# Exploring a minibinder interface, swap by swap

The target is a DUF5615 domain-containing protein from the Bacteroidota/Chlorobiota group.

Target sequence: MTVLLDHDVPHSLRSEFPEGCEVVTAGYQGWADLDDAELLSKAEEEFETFVTLDTSLVHQQNVAPHNLGVVVIDVHPIVPDALKRHMGKVNSALSLAAEEKKTVVVSEDGISLLPS

Starting minibinder: GFREIEVDSPDLEVVILLFVVYRGDAYITVEVTSKRDRLVELISYEILFDRDGNEIKRRKKPVLFRGRIRVFRVLYDAPDADGLRVRIVVLNQ

Predicted structure:
Amino acid sequence: MTVLLDHDVPHSLRSEFPEGCEVVTAGYQGWADLDDAELLSKAEEEFETFVTLDTSLVHQQNVAPHNLGVVVIDVHPIVPDALKRHMGKVNSALSLAAEEKKTVVVSEDGISLLPS
Amino acid sequence: GFREIEVDSPDLEVVILLFVVYRGDAYITVEVTSKRDRLVELISYEILFDRDGNEIKRRKKPVLFRGRIRVFRVLYDAPDADGLRVRIVVLNQ
Repeated sequence: MTVLLDHDVPHSLRSEFPEGCEVVTAGYQGWADLDDAELLSKAEEEFETFVTLDTSLVHQQNVAPHNLGVVVIDVHPIVPDALKRHMGKVNSALSLAAEEKKTVVVSEDGISLLPS
Repeated sequence: GFREIEVDSPDLEVVILLFVVYRGDAYITVEVTSKRDRLVELISYEILFDRDGNEIKRRKKPVLFRGRIRVFRVLYDAPDADGLRVRIVVLNQ
């Protein structure tokens, strides 16, 4: 599975993804400062899944990609040690998002698949 | 360290929810709330300063949203970051 991490997802989380995942950061791709629509368009072309902290994507229906699974991490704080505690949920969300080609939100309470 | 906000529009409320340095990287969360009943297009600047007031690193990124957004930024390799200035410049009047 190919996974793009949004630039502002802590890069140290890469080691928390399953061994079958090829995880690339937006910074490595030179995409760190793209707007959301442009970033999602490029991600859809090259990756199966995209992981972000940007909860505004939940509300932006007209930029939703059809061939990209999206995971939105909505737990806080976003520092690495805190986020690592939720990686079980993040990895479950990643599998579901990839399978459905839809957006899955990770919250304190669990994961939620958003309707298309 | 200091936390300053510069906003060029009275229609936006800006709050710094998080500014911490963790293992040499700066983690910033900013919440922007708009009173406008339309899309907001802005540029967000996150500017880091050391304890002597010298700028050490900055980042800028366009943001497009309606209503309220949380902006998350990581500035890598900023172990001396002590002060933060968030500057918001609205592009669409």

Every structure and outcome here is a computed prediction, with no binding measurements involved.

## Around the target's Asp8 and Pro80

Round 1 tries Tyr22→Glu + Val74→Leu on the starting design, our first reference. Binder Tyr22 rests against target Pro80 and Asp81 and hydrogen-bonds to the latter, while binder Val74 touches target Asp8 and makes a backbone hydrogen bond to it. The prediction: probably a worse binder. The variant has no reliable placement on the target. A glutamate near Asp81 could be repelled, but either swap may be responsible.

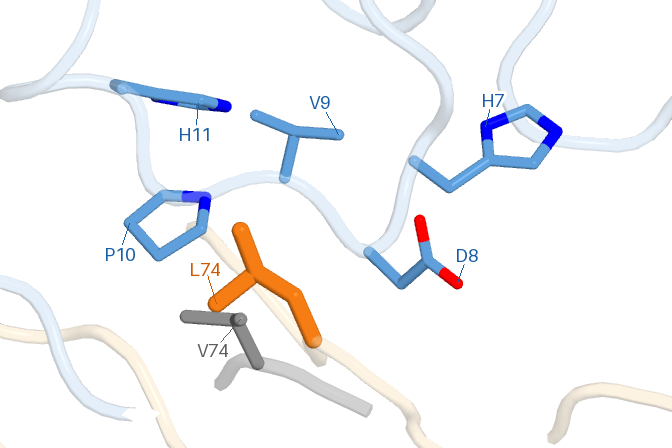
Val74→Leu beside target His7 through His11, with the old side chain gray, the new one orange and target residues blue. Throughout, dashed lines are the polar contacts of just the one model drawn; a bond that most other predictions lack is treated as absent in the text.

Round 2 makes Arg23→Lys + Arg73→Asn. Binder Arg23, in a loop, has no lasting target contact, and binder Arg73 forms a salt bridge with target Asp8. The pair is a predicted loss for binding. No dependable bound arrangement emerges, perhaps because neutral asparagine cannot replace the charge pairing.

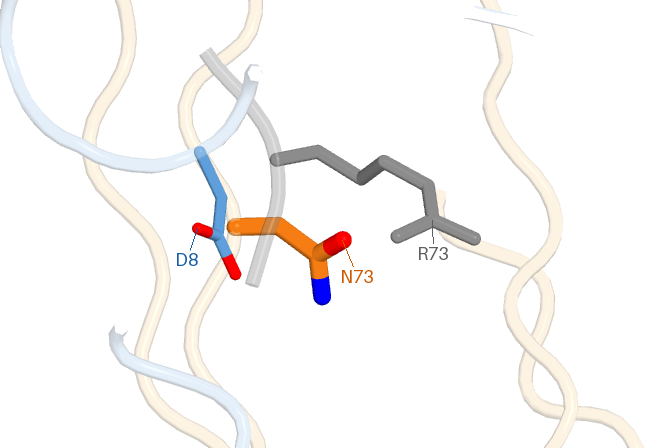
Arg73→Asn beside target Asp8.

Round 3 tests Tyr22→His + Arg59→His. Binder Tyr22 lies against target Pro80 and Asp81. Binder Arg59 forms salt bridges with target Asp8 and Asp33, touches His7 and hydrogen-bonds to the Ala32 backbone. For this binder, the pair is predicted to hinder binding severely. The complex becomes uncertain. Short and mostly neutral, histidine may be a poor substitute for arginine among acids, though the tyrosine swap could also matter.

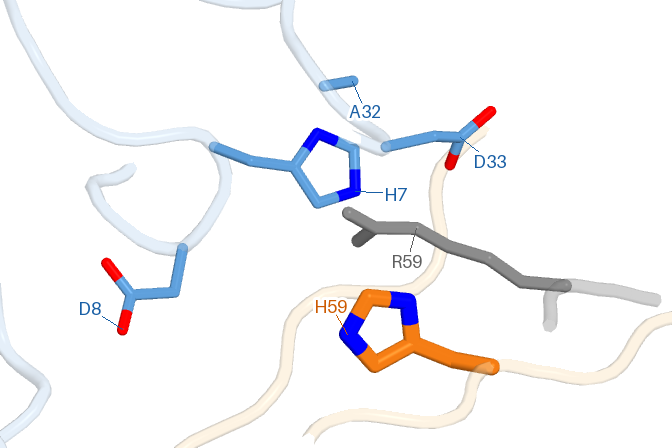
Arg59→His with target His7, Asp8, Ala32 and Asp33.

## The Leu53 and Ile78 patch and its surroundings

Round 4 brings Lys60→Ser + Phe72→Leu. Binder Lys60 only grazes target Asp33, while Phe72, on the binder's sixth strand, sits against target Leu53, His76 and Ile78. Predicted binding surpasses that of the reference, and both swaps carry forward.

Leu72 keeps the Leu53 and Ile78 contacts, and Ser60 has no regular partner. Binder Lys61 gains a salt bridge with target Asp36, and binder Tyr22 and Thr29 reach target Val79 and His76, respectively. Binder Arg59 retains only its bridge to target Asp8. The smaller leucine may let the strands settle differently, but its effect is not isolated.

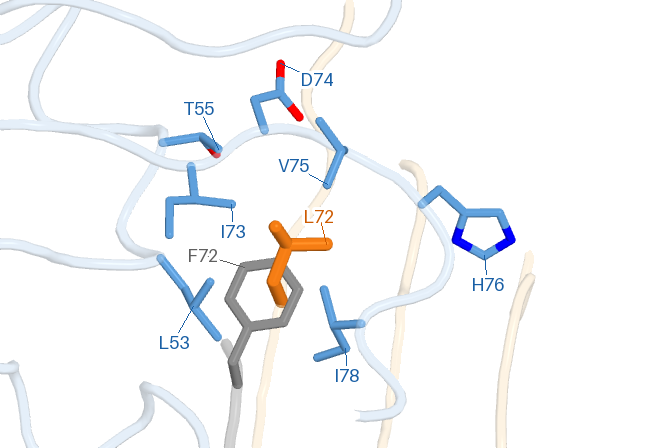
Phe72→Leu among target Leu53, Thr55, His76 and Ile78.

Round 5 applies Tyr22→Phe + Leu72→Met. Binder Tyr22 now touches target Val79 and Pro80 and hydrogen-bonds to Asp81, while binder Leu72 covers target Leu53 and Ile78. With these swaps, binding is expected to fall far below the reference. The model offers no trustworthy complex. Phenylalanine lacks the hydroxyl and methionine is more flexible than leucine, and either difference might be costly.

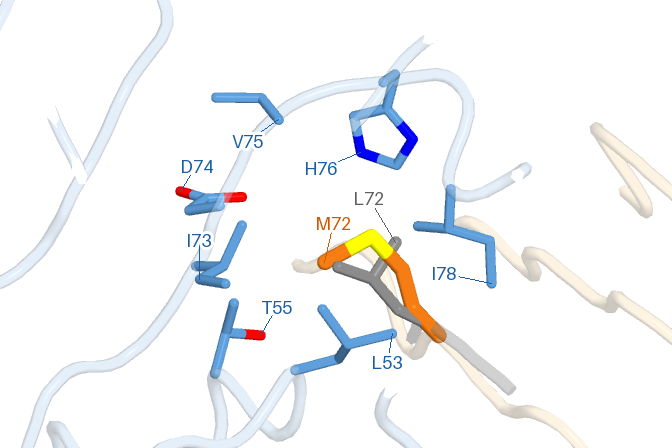
Leu72→Met near target Leu53, Thr55 and Ile78.

Round 6 introduces Phe65→His + Arg70→Tyr. Binder Phe65 leans on target His59. Binder Arg70 makes a backbone hydrogen bond to target Thr55 and lies against target Asp74, pairing with its charge and bonding to its backbone. In summary, this is a large predicted setback. His65 only brushes His59, and Tyr70 trades the arginine's contacts for target His76, which binder Thr29 no longer touches. Losing the hold on Asp74 is a plausible cause.

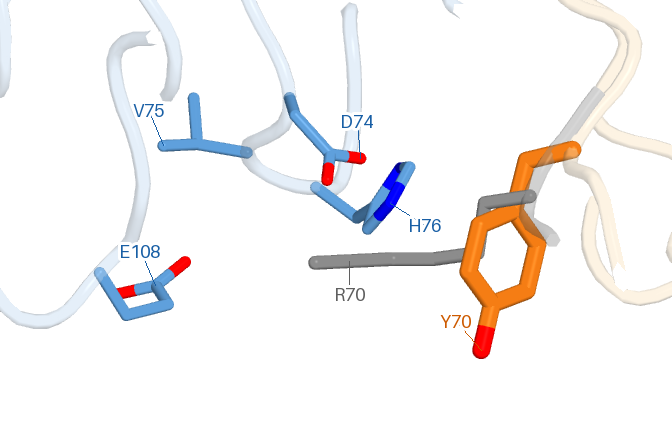
Arg70→Tyr with target Asp74, Val75, His76 and Glu108.

Round 7 makes Tyr22→Leu alone, replacing the ring that meets target Val79, Pro80 and Asp81. The prediction: probably a much worse binder. No clear binding position is found, suggesting that this reference depends on the tyrosine's packing, its hydrogen bond or both.

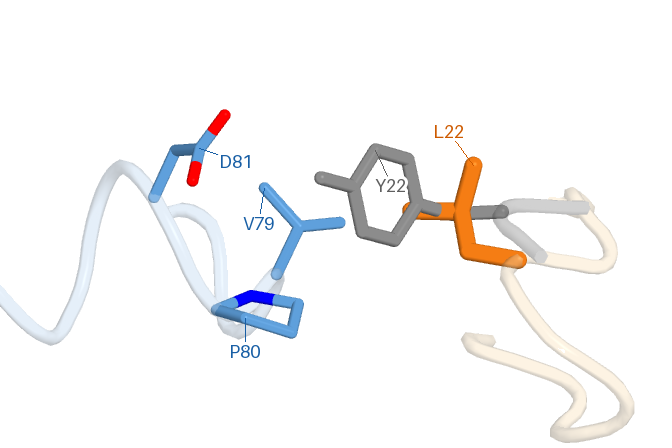
Tyr22→Leu beside target Val79, Pro80 and Asp81.

## The His7 to His11 stretch

Round 8 tries Val74→Glu, where the binder's valine nestles against target Asp8 and Pro10. The swap is a large predicted loss for binding. The variant cannot be placed reliably. A likely explanation is that glutamate puts negative charge next to Asp8 and removes a compact nonpolar partner for Pro10.

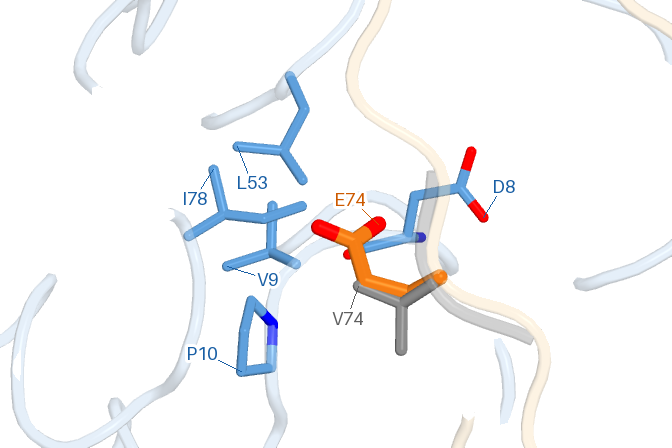
Val74→Glu, overlaid on the earlier design's pose, with target Asp8, Pro10, Leu53 and Ile78.

Round 9 tests Asp25→Glu on the binder's third strand, where the aspartate has no consistent target contact. For this binder, the swap is predicted to help binding greatly, and the variant becomes the reference.

Glu25 has no consistent partner either, so its own contacts do not explain the gain. Elsewhere, binder Leu64 and Arg66 gain backbone hydrogen bonds to target Ser56 and His59, respectively, and binder Arg70 reaches target Val75. Binder Tyr22 lets go of target Val79 and Asp81, as binder Thr29 does of target His76.

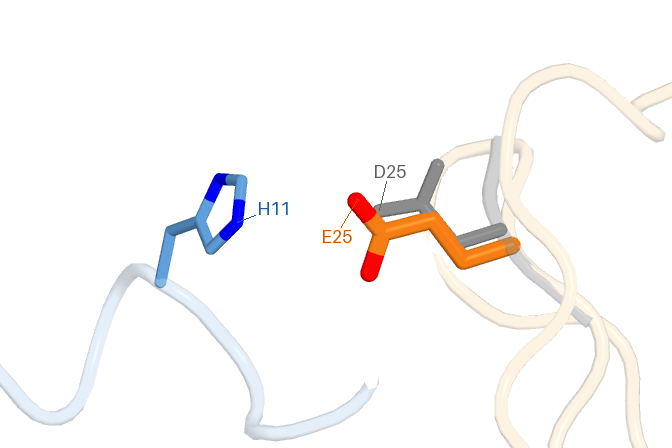
Asp25→Glu with target His11.

Round 10 combines Arg59→Lys + Tyr76→His. Binder Arg59 pairs with target Asp8. Tyr76, in a binder loop, lies against target His7 and His11 and hydrogen-bonds to the backbones of His7 and Val9. Predicted binding trails the reference by a wide margin.

Lys59 keeps the charge but loses the salt bridge, and the new histidine loses the bond to Val9. The backbone bonds from binder Leu64 and Arg66 also vanish. Both replacements are shorter, so lost reach may be the problem.

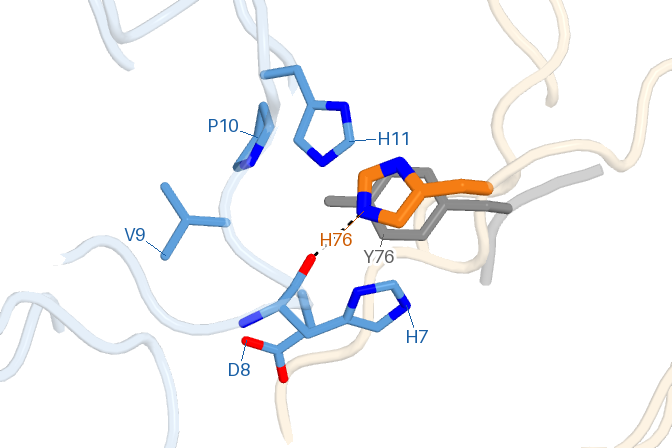
Tyr76→His alongside target His7 through His11.

## Along the target's Asp74 to Pro80 segment

Round 11 makes Tyr22→Arg + Arg70→Met. Binder Tyr22 now touches only target Pro80. Binder Arg70 forms salt bridges with target Asp74 and Glu108, lies along Val75 and His76, and keeps its hydrogen bonds. With this pair in place, binding is expected to drop steeply relative to the reference. The bound structure is unresolved. Methionine cannot pair with those acids, and arginine may suit the nonpolar proline poorly.

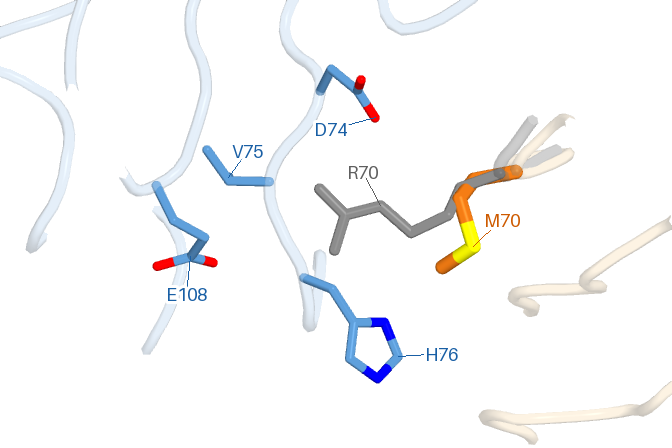
Arg70→Met near target Asp74, Val75, His76 and Glu108.

Round 12 repeats Tyr22→Glu + Val74→Leu on the current reference, where the tyrosine meets target Pro80 and the valine meets target Asp8 and Pro10. In short, it is a major predicted setback. Again no convincing complex forms. Charge beside Pro80, extra bulk beside Pro10 or both could be at fault.

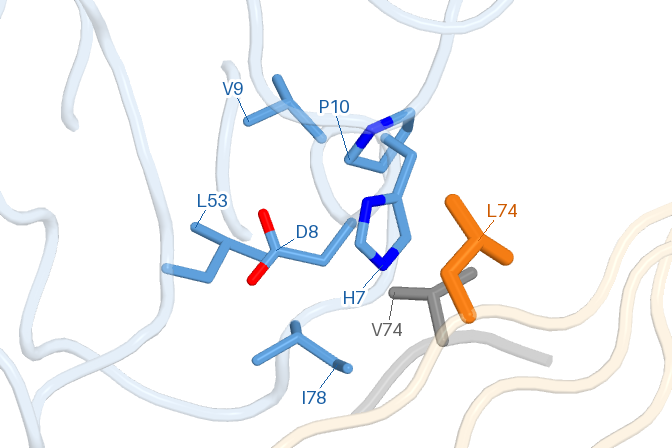
Val74→Leu with target Asp8, Pro10, Leu53 and Ile78.

Round 13 pairs Tyr22→Leu + Leu72→His. Binder Tyr22 rests on target Pro80, and binder Leu72 on target Leu53, Thr55 and Ile78. The prediction: probably a better binder. Both swaps join the reference.

Leu22 touches target Val79. His72 stays against Leu53 and Ile78 and adds a hydrogen bond to target Asp74, while binder Arg70 loses some packing. That new bond may offset the missing tyrosine. However, Glu25 has also arrived since Tyr22→Leu fared so badly in round 7, and the tyrosine has already lost its bond to target Asp81, so histidine cannot take sole credit.

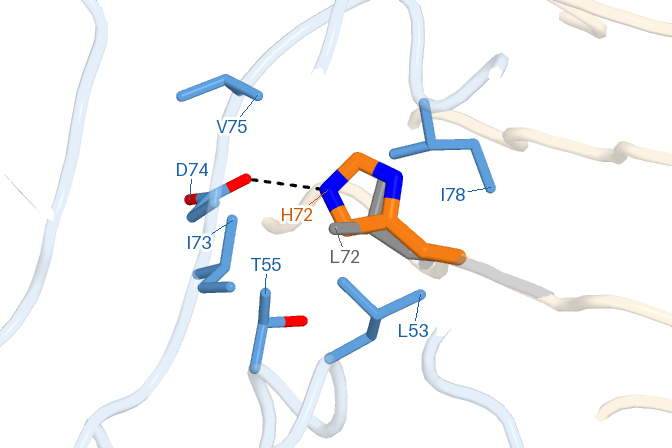
Leu72→His among target Leu53, Thr55, Asp74 and Ile78.

## The rim and beyond

Round 14 tries Arg68→Phe on the binder's sixth strand, where the arginine just skims target His59. The swap is predicted to be binding-neutral and is not kept. Phenylalanine also skims His59, and binder Leu17 and Arg70 pick up packing elsewhere. Position 68 probably touches too little for this change to matter.

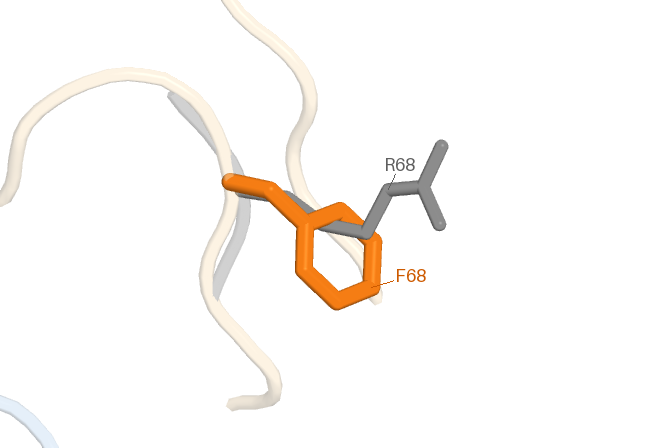
Arg68→Phe, with no target residue close enough to draw.

Round 15 introduces Val15→Glu + Arg38→Glu, on the binder's second strand and in a loop. Neither original residue stays in contact with the target. For this binder, the pair is modelled as binding-neutral, and the reference stands. The glutamates also lack partners, which likely explains why the added negative charge is tolerated.

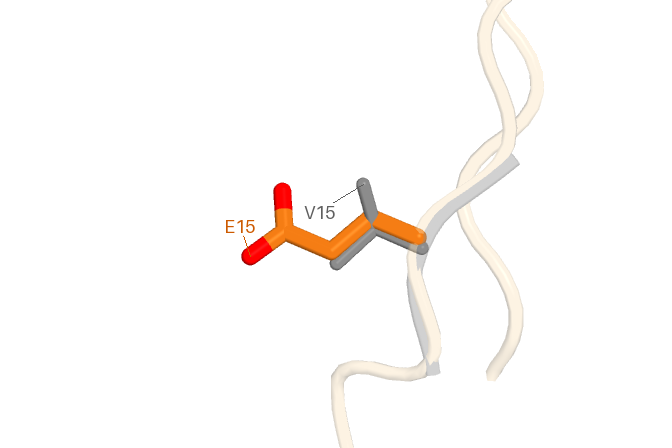
Val15→Glu, with no target residue near enough to show.

## Around the target's Pro77, Glu108 and His59

Round 16 tests Leu18→Ala + Arg70→Gln. Binder Leu18 sits on target Pro77, and binder Arg70 bridges target Asp74 and Glu108 while contacting Thr55 and Val75. Predicted binding falls short of the reference. Ala18 still touches Pro77, and Gln70 hydrogen-bonds to Thr55 and Asp74, but the salt bridges are gone. Binder Leu22, His72 and Val74 lose packing as other residues gain it. The missing charge may contribute, as may the smaller alanine.

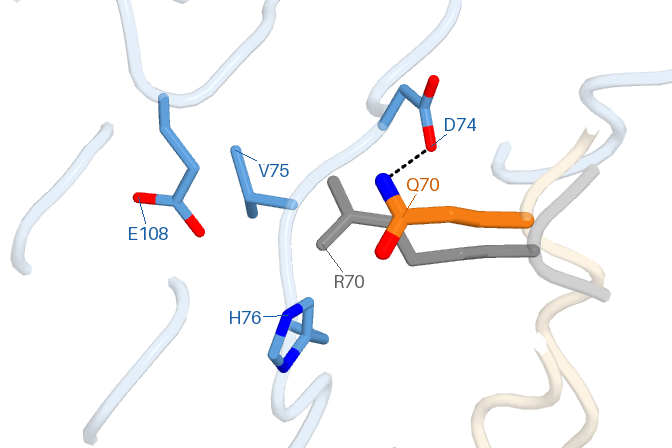
Arg70→Gln with target Asp74, Val75, His76 and Glu108.

Round 17 makes Leu18→Phe + Arg70→Lys, again replacing the partners of target Pro77 and of target Asp74 and Glu108. With these swaps, binding is expected to decrease relative to the reference. Phe18 spans target Pro77 and Val79, while binder Leu22 loses Val79. Lys70 pairs with Asp74 and bonds to target His76, but misses Glu108 and the Asp74 backbone. Arginine's broad charged tip may matter beyond charge alone, though Phe18 could also be crowding Leu22.

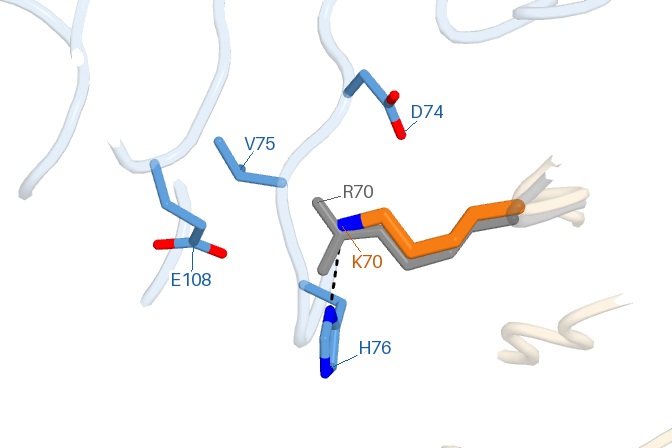
Arg70→Lys beside target Asp74, Val75, His76 and Glu108.

Round 18 applies Phe65→Met + Val71→Ile. Binder Phe65 lies against target His59, and binder Val71 grazes target Thr55. In summary, the predicted change is neutral, and neither swap is kept. Both new side chains make only glancing contact. Binder Leu64 now touches His59, while it and binder Arg66 lose their backbone hydrogen bonds. The contacts do not clearly explain the level result.

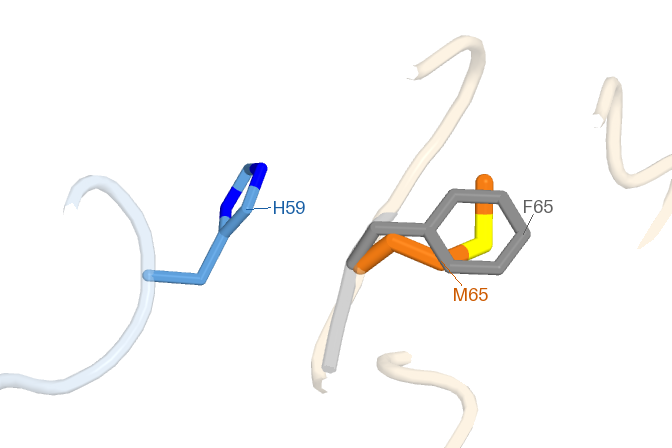
Phe65→Met beside target His59.

## What this target wants from a binder

The best design overall comes from round 13. It carries Tyr22→Leu + Asp25→Glu + Lys60→Ser + Phe72→His and is predicted to bind far better than the start, with a confidently modelled interface.

Final sequence: GFREIEVDSPDLEVVILLFVVLRGEAYITVEVTSKRDRLVELISYEILFDRDGNEIKRRSKPVLFRGRIRVHRVLYDAPDADGLRVRIVVLNQ

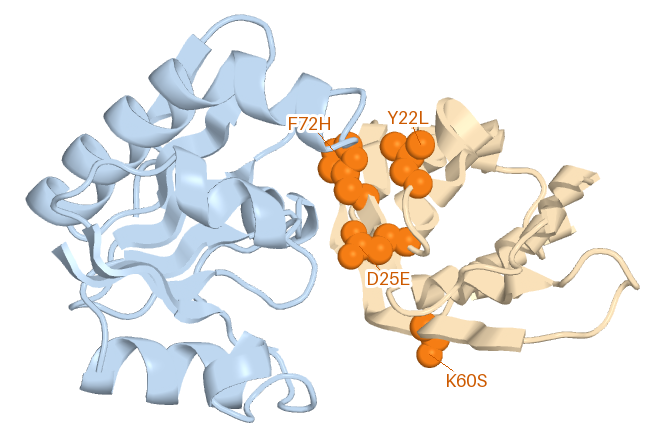
The final complex, with the target pale blue, the binder pale orange and side chains that differ from the start as orange spheres.

The predictions favor positive side chains facing the target's acids: binder Arg70 at target Asp74 and Glu108, Arg59 at target Asp8, and Lys61 at target Asp36 and Asp54. Every variant replacing Arg59 or Arg70 fares worse, even with lysine, although each carries a second swap.

They also favor close packing on the target's nonpolar residues. Binder Val74 covers target Pro10, while binder Leu18, Leu22 and Tyr27 line the target's Pro77 to Pro80 stretch. Rings that both pack and hydrogen-bond appear to suit mixed surfaces, with binder His72 at target Leu53, Ile78 and Asp74, and binder Tyr76 along target His7 to His11. Glu25 gives the only gain traced to a single swap, despite having no persistent target contact.

The predictions argue against negative charge at binder position 74 and against shortening the arginines that form salt bridges. Position 22 calls for care, since leucine there succeeds only in the design that also holds Glu25 and His72. Binder positions 15, 38, 65, 68 and 71 tolerate the swaps tried, with no predicted gain in binding.